Designing a minibinder for an archaeal tRNA CCA-pyrophosphorylase

The target is tRNA CCA-pyrophosphorylase from Archaea, possibly a single domain of it.

Target sequence: MIEVTLITGRTIGQGITIDEKCEEEYVKEVAICELNVKDMEKLGIEDGDVIRVSTQEGEVFVFAKASENVGKGTAFMPLGVWVNAIIPKGTDSTGMPTFKGIRARVEPAKGEEVLSAEKLIGRIINED

Starting binder sequence: QEITIEELEKAMSDDEEARKVFERMKEEYPNAKHKLKIMERIMNKVKGKKPEKAFFLLLGLFQ

A model of the two together, with the target as the first chain:
Amino acid sequence: MIEVTLITGRTIGQGITIDEKCEEEYVKEVAICELNVKDMEKLGIEDGDVIRVSTQEGEVFVFAKASENVGKGTAFMPLGVWVNAIIPKGTDSTGMPTFKGIRARVEPAKGEEVLSAEKLIGRIINED
Amino acid sequence: QEITIEELEKAMSDDEEARKVFERMKEEYPNAKHKLKIMERIMNKVKGKKPEKAFFLLLGLFQ
Repeated sequence: MIEVTLITGRTIGQGITIDEKCEEEYVKEVAICELNVKDMEKLGIEDGDVIRVSTQEGEVFVFAKASENVGKGTAFMPLGVWVNAIIPKGTDSTGMPTFKGIRARVEPAKGEEVLSAEKLIGRIINED
Repeated sequence: QEITIEELEKAMSDDEEARKVFERMKEEYPNAKHKLKIMERIMNKVKGKKPEKAFFLLLGLFQ
């Protein structure tokens, strides 16, 4: 387990083409968490491994992705359904990548499922 | 981007308000037909439970 500062923003893969993709491709592009390679080595994870990202708001399972543009102790998640499951409502909801970042925990979660947007939202709303 | 939290909360519990919200979203996001269908299914499943949280999660589809 590592603690990180979680930031979010719009990605190139989310552009106009995401509306034309099937739900499975949408999950692969948006249900990700970008990490520094050294932090991934500490966790013992590789690209495409399922990880748990958790905050005071909740937890979510997403795919890990190595990124040279993410510093050690930082995690980046695309704007979308998965990051919205774990960030406060007062964070910029208009899609602008300007919120300050929040403390999060990241840990391996091999064997867990990355849910579709519909399943994730339904679980969060109906389980509470 | 001008749809308010209050408007979507009303849409979660009122068919006429849901129609108004969908029509506005279709005009603002003309290429989002797939996402709008997913949003409609989710709204029906949650039946107005936790409307503020449901709204926040649903906004993720359009980001």

Every structure and binding outcome here is a computed prediction, and nothing has been measured.

Candidate 1. With isoleucine in place of Gln1, lysine in place of Ala32 and arginine in place of Lys50, all in loops, the binder is predicted to bind about the same. Neither version settles into a reliable position on the target, so there are no contacts to compare. The starting design remains the running best.

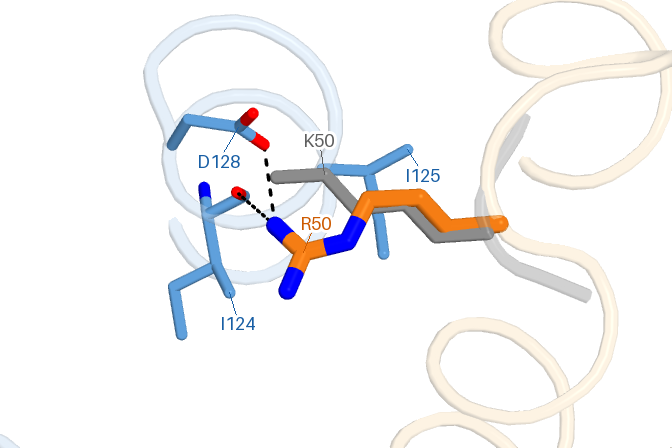
Arginine in place of Lys50 is shown with target Ile124, Ile125 and Asp128, with the old side chain gray, the new one orange and target residues blue. The close-ups each come from a single predicted structure, whose polar contacts are dashed; a bond that most other predictions lack is treated as absent in the text.

Candidate 2. Introduce tyrosine in place of Gly60, in the binder's fourth helix, and predicted binding declines. A large ring needs much more room than glycine, but with placement uncertain in both models, crowding is only a guess.

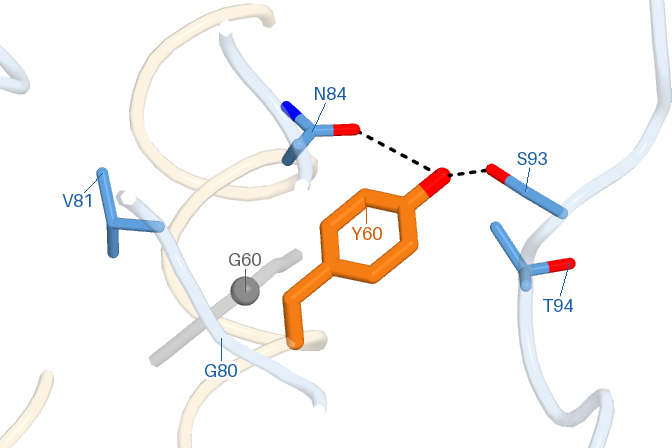
Tyrosine in place of Gly60 is shown with target Val81, Asn84 and Thr94.

Candidate 3. Computationally, the binder carrying valine in place of His34 and glutamine in place of Ile42, in helix 3, plus arginine in place of Leu61, in helix 4, compares unfavorably with the running best. Two hydrophobic side chains become polar, but no dependable contacts exist to explain the result.

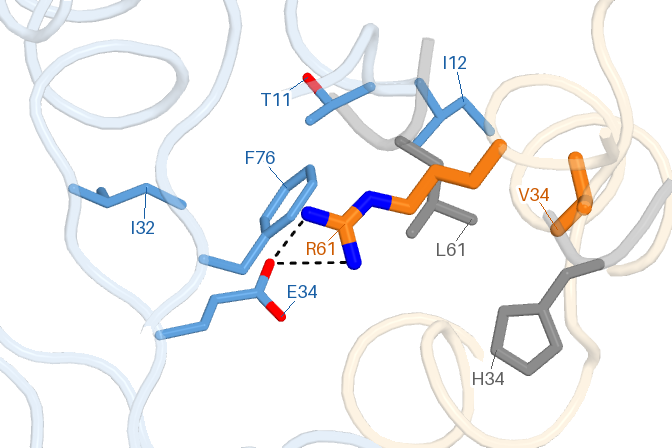
Arginine in place of Leu61 and valine in place of His34 are shown with target Thr11, Ile12 and Phe76, with the old binder overlaid on the new pose.

Candidate 4. As for phenylalanine in place of Leu58, in helix 4, the binder is expected to bind much like the running best. The side chain grows and stays hydrophobic, and the docking remains unresolved.

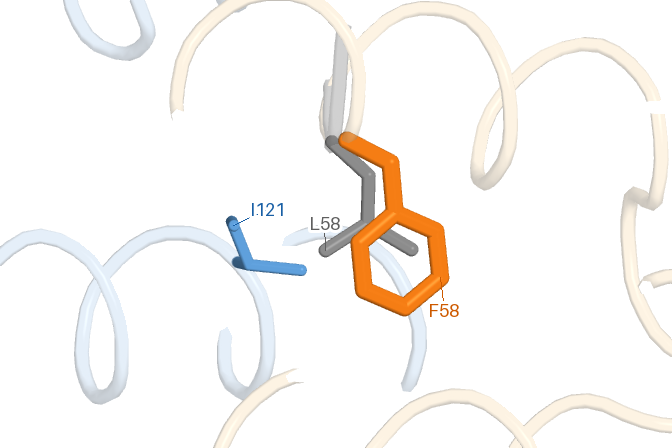
Phenylalanine in place of Leu58 is shown with target Ile121.

Candidate 5. The variant with serine in place of Ala32 and tyrosine in place of Lys49, in loops, and methionine in place of Phe62, in helix 4, is a weaker predicted binder. It too lacks a trustworthy placement, leaving the cause unclear.

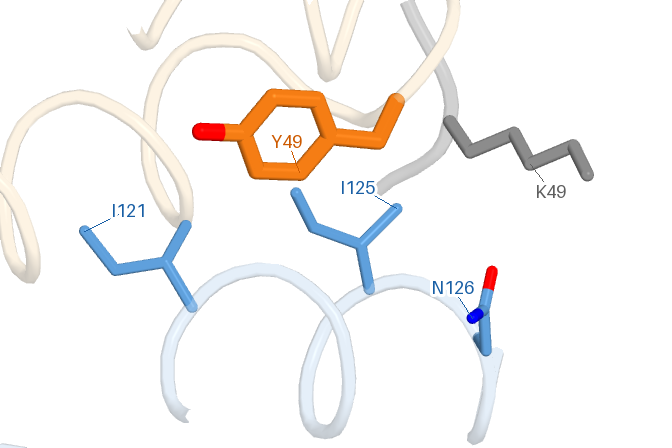
Tyrosine in place of Lys49 is shown with target Ile121, Ile125 and Asn126.

Candidate 6. Leucine in place of Ala32, leucine in place of Arg41 and asparagine in place of Lys53 make the modelled binding worse. Helices 3 and 4 each give up a positive charge, but the uncertain models cannot show whether that matters.

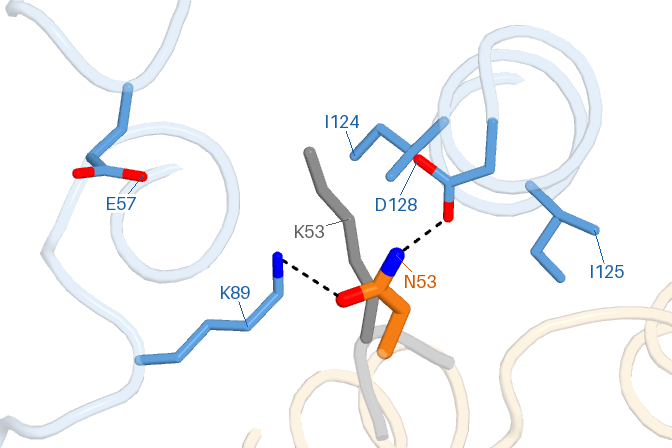
Asparagine in place of Lys53 is shown with target Glu57, Ile124 and Asp128.

Candidate 7. Put valine in place of Ala54, in helix 4, and predicted binding improves. The binder now takes a defined position, with Val54 resting against Ile124 and Ile125 on a target helix. Valine's two extra methyl groups probably let it bury more of this hydrophobic patch. This single replacement is carried forward as the running best.

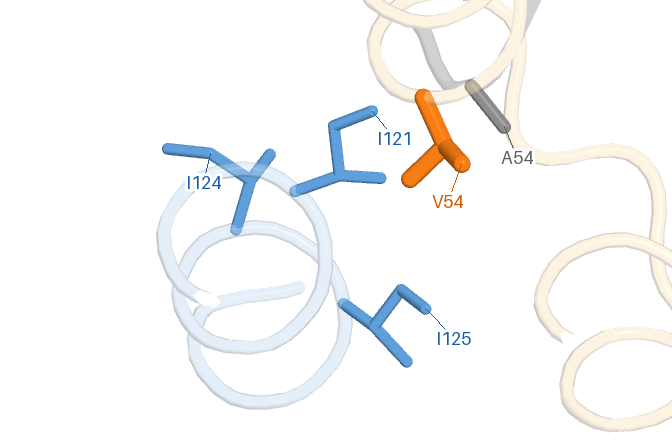
Valine in place of Ala54 is shown with target Ile121, Ile124 and Ile125.

Candidate 8. In the calculations, alanine in place of Ile5, methionine in place of Ile42 and methionine in place of Phe56 compare very unfavorably with the running best. The defined placement disappears. Binder Ile5 had no consistent target contact, but Ile42 lay against target Ile121 and Ile125, and Phe56 against target Asn84, Ile87, Pro88 and Lys89. Flexible methionines may fit these surfaces less well, though the effects cannot be separated.

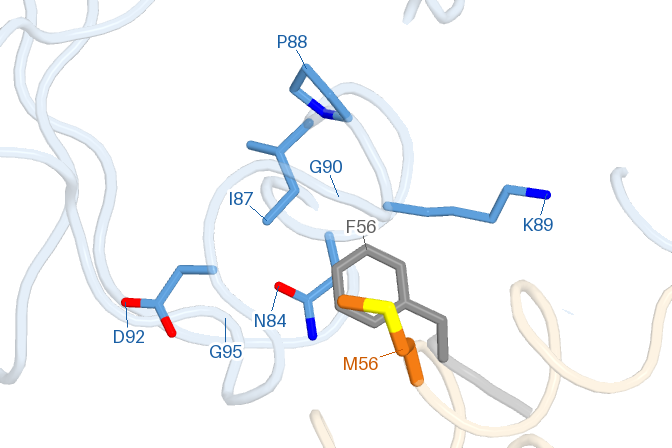
Methionine in place of Phe56 is shown with target Asn84, Ile87, Pro88 and Lys89.

Candidate 9. Given alanine in place of Asn31, arginine in place of Ile38 and glutamine in place of Phe56, the binder is predicted to hold the target far more loosely. Its position is again uncertain. Binder Asn31 only grazed target Asp19 and Glu20, while Ile38 leaned on target Glu118. Making both Ile38 and Phe56 polar plausibly costs nonpolar packing.

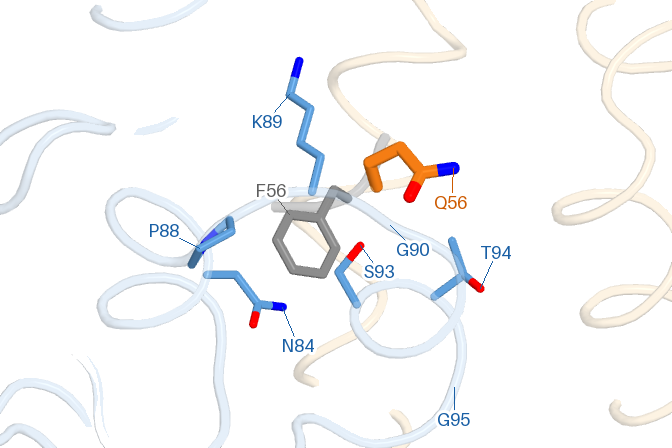
Glutamine in place of Phe56 is shown with target Asn84, Pro88 and Lys89.

Candidate 10. As a variant of the running best, isoleucine in place of Phe56 is a much weaker predicted binder. No reliable docking survives, and here one replacement is responsible. Binder Phe56 had both a backbone hydrogen bond to target Asn84 and broad contact with the target's Ile87–Lys89 loop. Isoleucine is hydrophobic but smaller and branched, which suggests that this particular design relies on the ring's broad surface.

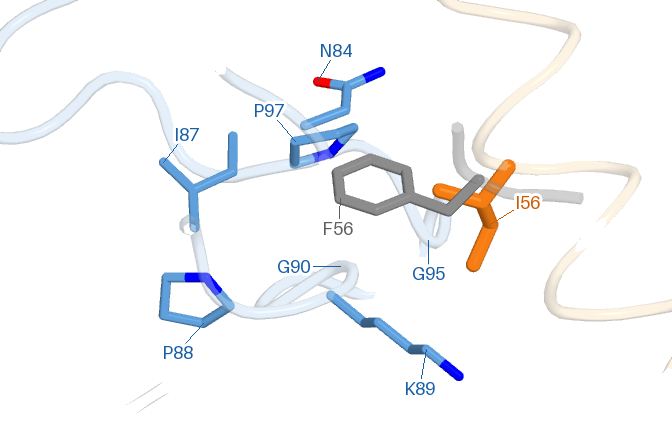
Isoleucine in place of Phe56 is shown with target Asn84, Ile87, Pro88 and Lys89.

Candidate 11. Tryptophan in place of His34, arginine in place of Lys53 and isoleucine in place of Leu59 make the predicted binding far better. Binder His34 touched and hydrogen-bonded to target Glu23. The larger Trp34 covers target Cys22, Glu23 and Tyr26 and bonds to the target's Lys21 backbone. Binder Arg53 keeps lysine's hydrogen bonds to the backbone of target Glu57 and Ala85, and its contact with target Ile124, but no longer packs against that alanine. Binder Ile59 loses a faint contact with target Thr94. Tryptophan's wider coverage is a likely contributor, although it is not tested alone. All three enter the running best.

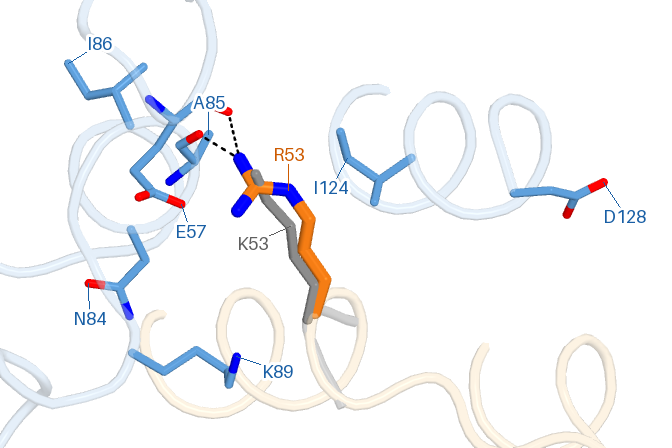
Arginine in place of Lys53 is shown with target Glu57, Ala85 and Ile124.

Candidate 12. Introduce valine in place of Ile42, isoleucine in place of Glu52 and arginine in place of Gly60, and predicted binding falls sharply. The binder no longer docks convincingly. Its Ile42 had covered target Ile121 and Ile125, its Glu52 lay against target Lys89, and its Gly60 backbone bonded to target Tyr26. Shorter reach, a lost negative charge and added bulk could each contribute.

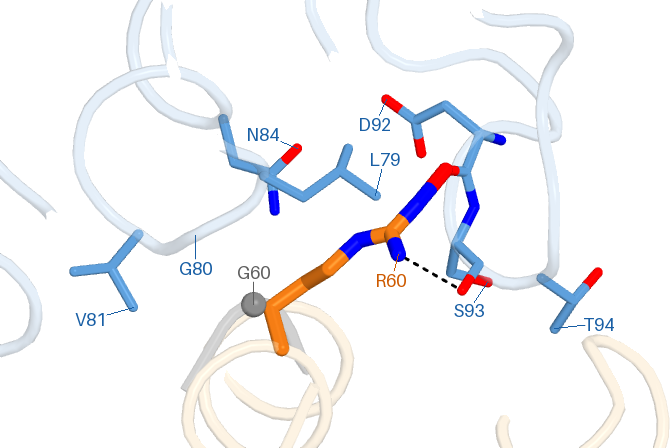
Arginine in place of Gly60 is shown with target Leu79, Val81 and Asn84.

Candidate 13. Computationally, phenylalanine in place of Tyr29, threonine in place of Lys35 and asparagine in place of Gln63 fare far worse than the running best. The placement becomes unreliable. Binder Tyr29 had no regular target partner, but Lys35 lay against target Tyr26 and Gln63 against target Leu79. The shorter side chains may fail to span those gaps.

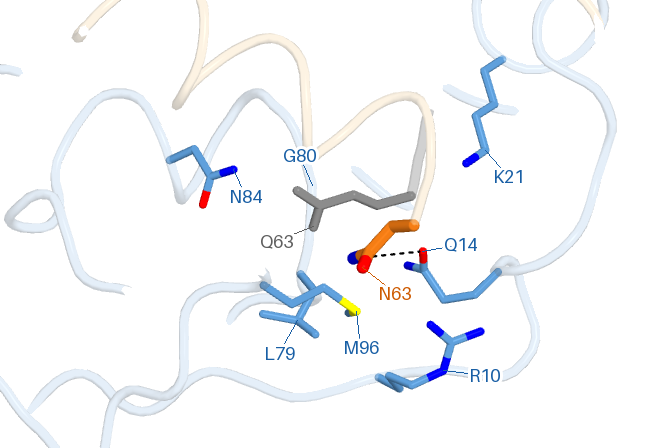
Asparagine in place of Gln63 is shown with target Arg10, Leu79 and Asn84.

Candidate 14. With glutamine in place of Glu2, methionine in place of Leu61 and tryptophan in place of Gln63, the binder is expected to bind more loosely. Its Gln2 brushes target Thr94, and Met61 keeps leucine's contacts with target Tyr26 and Val81. Binder Trp63 retains target Leu79, adds target Gly95, Met96 and Pro97, and makes a backbone hydrogen bond to target Arg10. However, binder Trp34 loses its bond to the target's Lys21 backbone, so the added contacts may come at the expense of fit elsewhere.

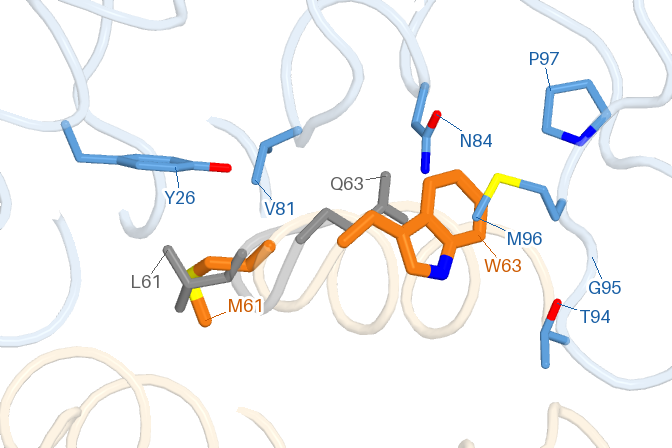
Tryptophan in place of Gln63 and methionine in place of Leu61 are shown with target Tyr26, Val81, Met96 and Pro97.

Candidate 15. The variant with arginine in place of Glu28, glutamine in place of Ala32 and tyrosine in place of Phe56 is a weaker predicted binder. The first two positions make no lasting target contact before or after, and binder Tyr56 keeps all of phenylalanine's partners. The contacts do not explain the decline.

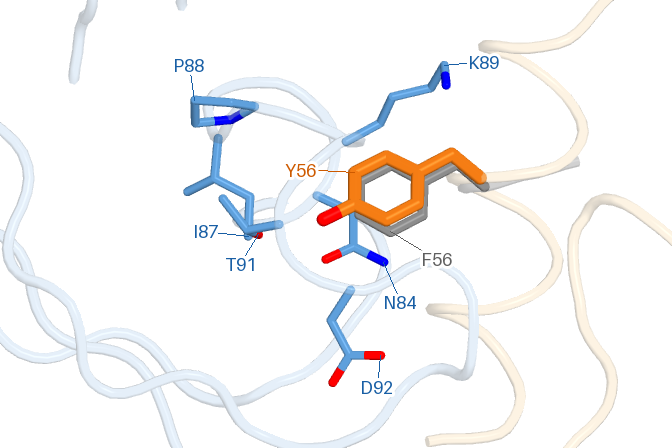
Tyrosine in place of Phe56 is shown with target Asn84, Ile87, Pro88 and Lys89.

Candidate 16. Leucine in place of Ile3, asparagine in place of Pro51 and alanine in place of Leu57 make the modelled binding better. Binder position 3 stays out of contact. In the loop before helix 4, Asn51 donates a hydrogen bond to target Asp128, which proline could not do. Binder Leu57 packed against target Val81, Asn84, Ala85, Ile121 and Ile124, whereas Ala57 only skims most of these. Elsewhere, binder Ile5 reaches target Lys89 and binder Gln63 bonds to target Asn84. Binder Arg53 trades its bond to the target's Glu57 backbone for a salt bridge with target Glu127. The smaller alanine may let the helix reseat, but credit belongs to the set, which becomes the running best.

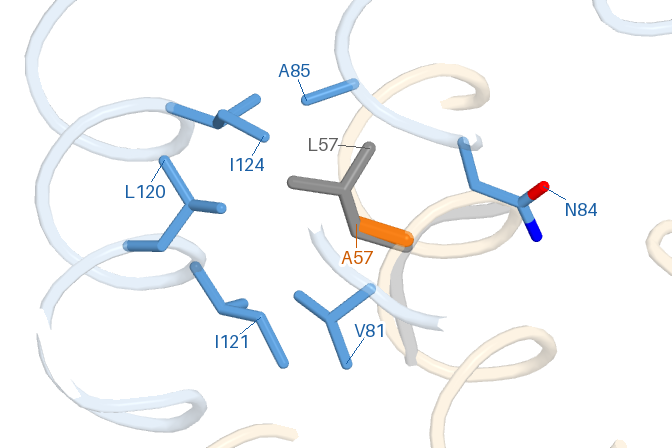
Alanine in place of Leu57 is shown with target Val81, Asn84, Ile121 and Ile124.

Candidate 17. Introduce threonine in place of Glu7, tyrosine in place of Glu17 and isoleucine in place of Phe56, and predicted binding barely shifts. The first two sites stay clear of the target. Binder Ile56 keeps target Asn84 and Lys89 but loses target Ile87 and Pro88. Binder Ile5, Asn31 and Ala32 also lose packing, while Trp34 and Lys35 gain bonds to target Glu20 and Arg53 forms a salt bridge with target Glu57. Unlike in candidate 10, isoleucine is tolerated, perhaps because the interface now has more support elsewhere. The running best is unchanged.

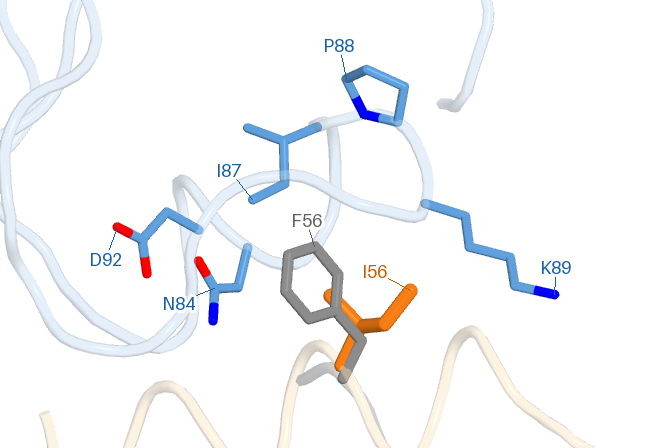
Isoleucine in place of Phe56 is shown with target Asn84, Ile87, Pro88 and Lys89.

Candidate 18. In the calculations, glutamine in place of Ile5, tyrosine in place of Asn31 and methionine in place of Glu52 compare very poorly with the running best. Binder positions 5 and 52 let go of target Lys89, and position 31 loses its packing and hydrogen bond with target Glu20. Binder Trp34, Ile38 and Lys45 lose contacts too. New packing by binder Ala57 and Leu58 on target Ile124 and Ile121 apparently cannot compensate.

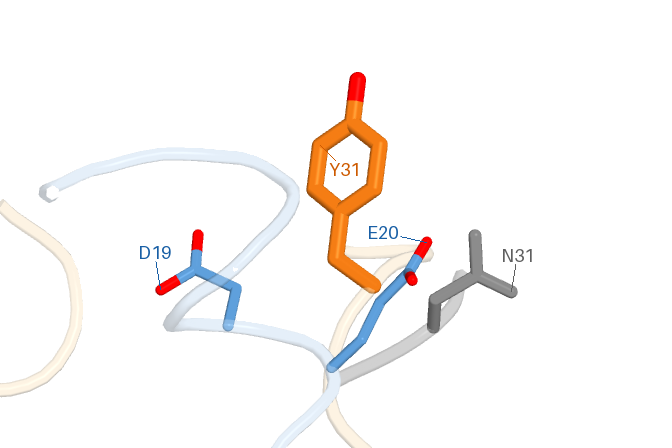
Tyrosine in place of Asn31 is shown with target Asp19 and Glu20.

The overall best is candidate 16, which has a confidently modelled interface and far better predicted binding than the start. It carries Leu3, Trp34, Asn51, Arg53, Val54, Ala57 and Ile59.

Final binder sequence: QELTIEELEKAMSDDEEARKVFERMKEEYPNAKWKLKIMERIMNKVKGKKNERVFFALIGLFQ

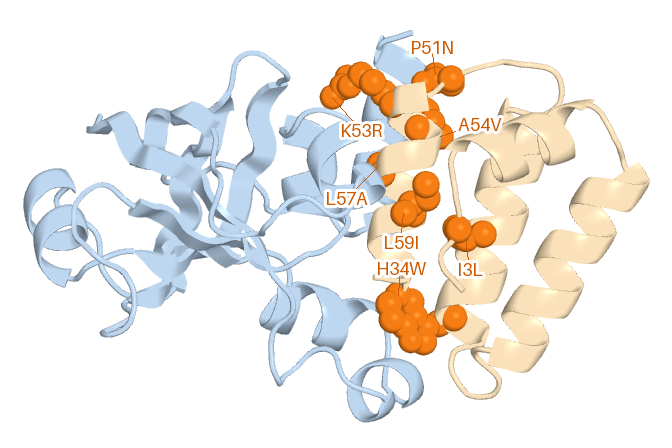
The final complex shows the target in pale blue, the binder in pale orange and the side chains that differ from the start as orange spheres.

The predictions favor hydrophobic cover for target Ile121, Ile124 and Ile125, supplied by binder Ile42, Val46 and Val54. Only valine at 54 is shown to help by itself. They also favor a large aromatic residue at binder position 34, over target Cys22, Glu23 and Tyr26, and phenylalanine at 56, against target Asn84 and the Ile87–Lys89 loop. Binder Leu61 covers target Tyr26 and Val81, with small residues nearby at 57 and 60.

Around this core, the models favor polar partners for the target's acidic residues: binder Asn31 for Glu20, Lys35 for Asp19, Arg41 for Glu118, Asn51 for Asp128 and Arg53 for Glu127, despite the like charge of nearby target Arg123. Binder Ile5 and Glu52 hold target Lys89. The predictions argue against bulk at binder position 60, shorter side chains at 35, 42 and 63, and giving up the contacts with target Glu20 and Lys89, though most of these warnings come from combined replacements.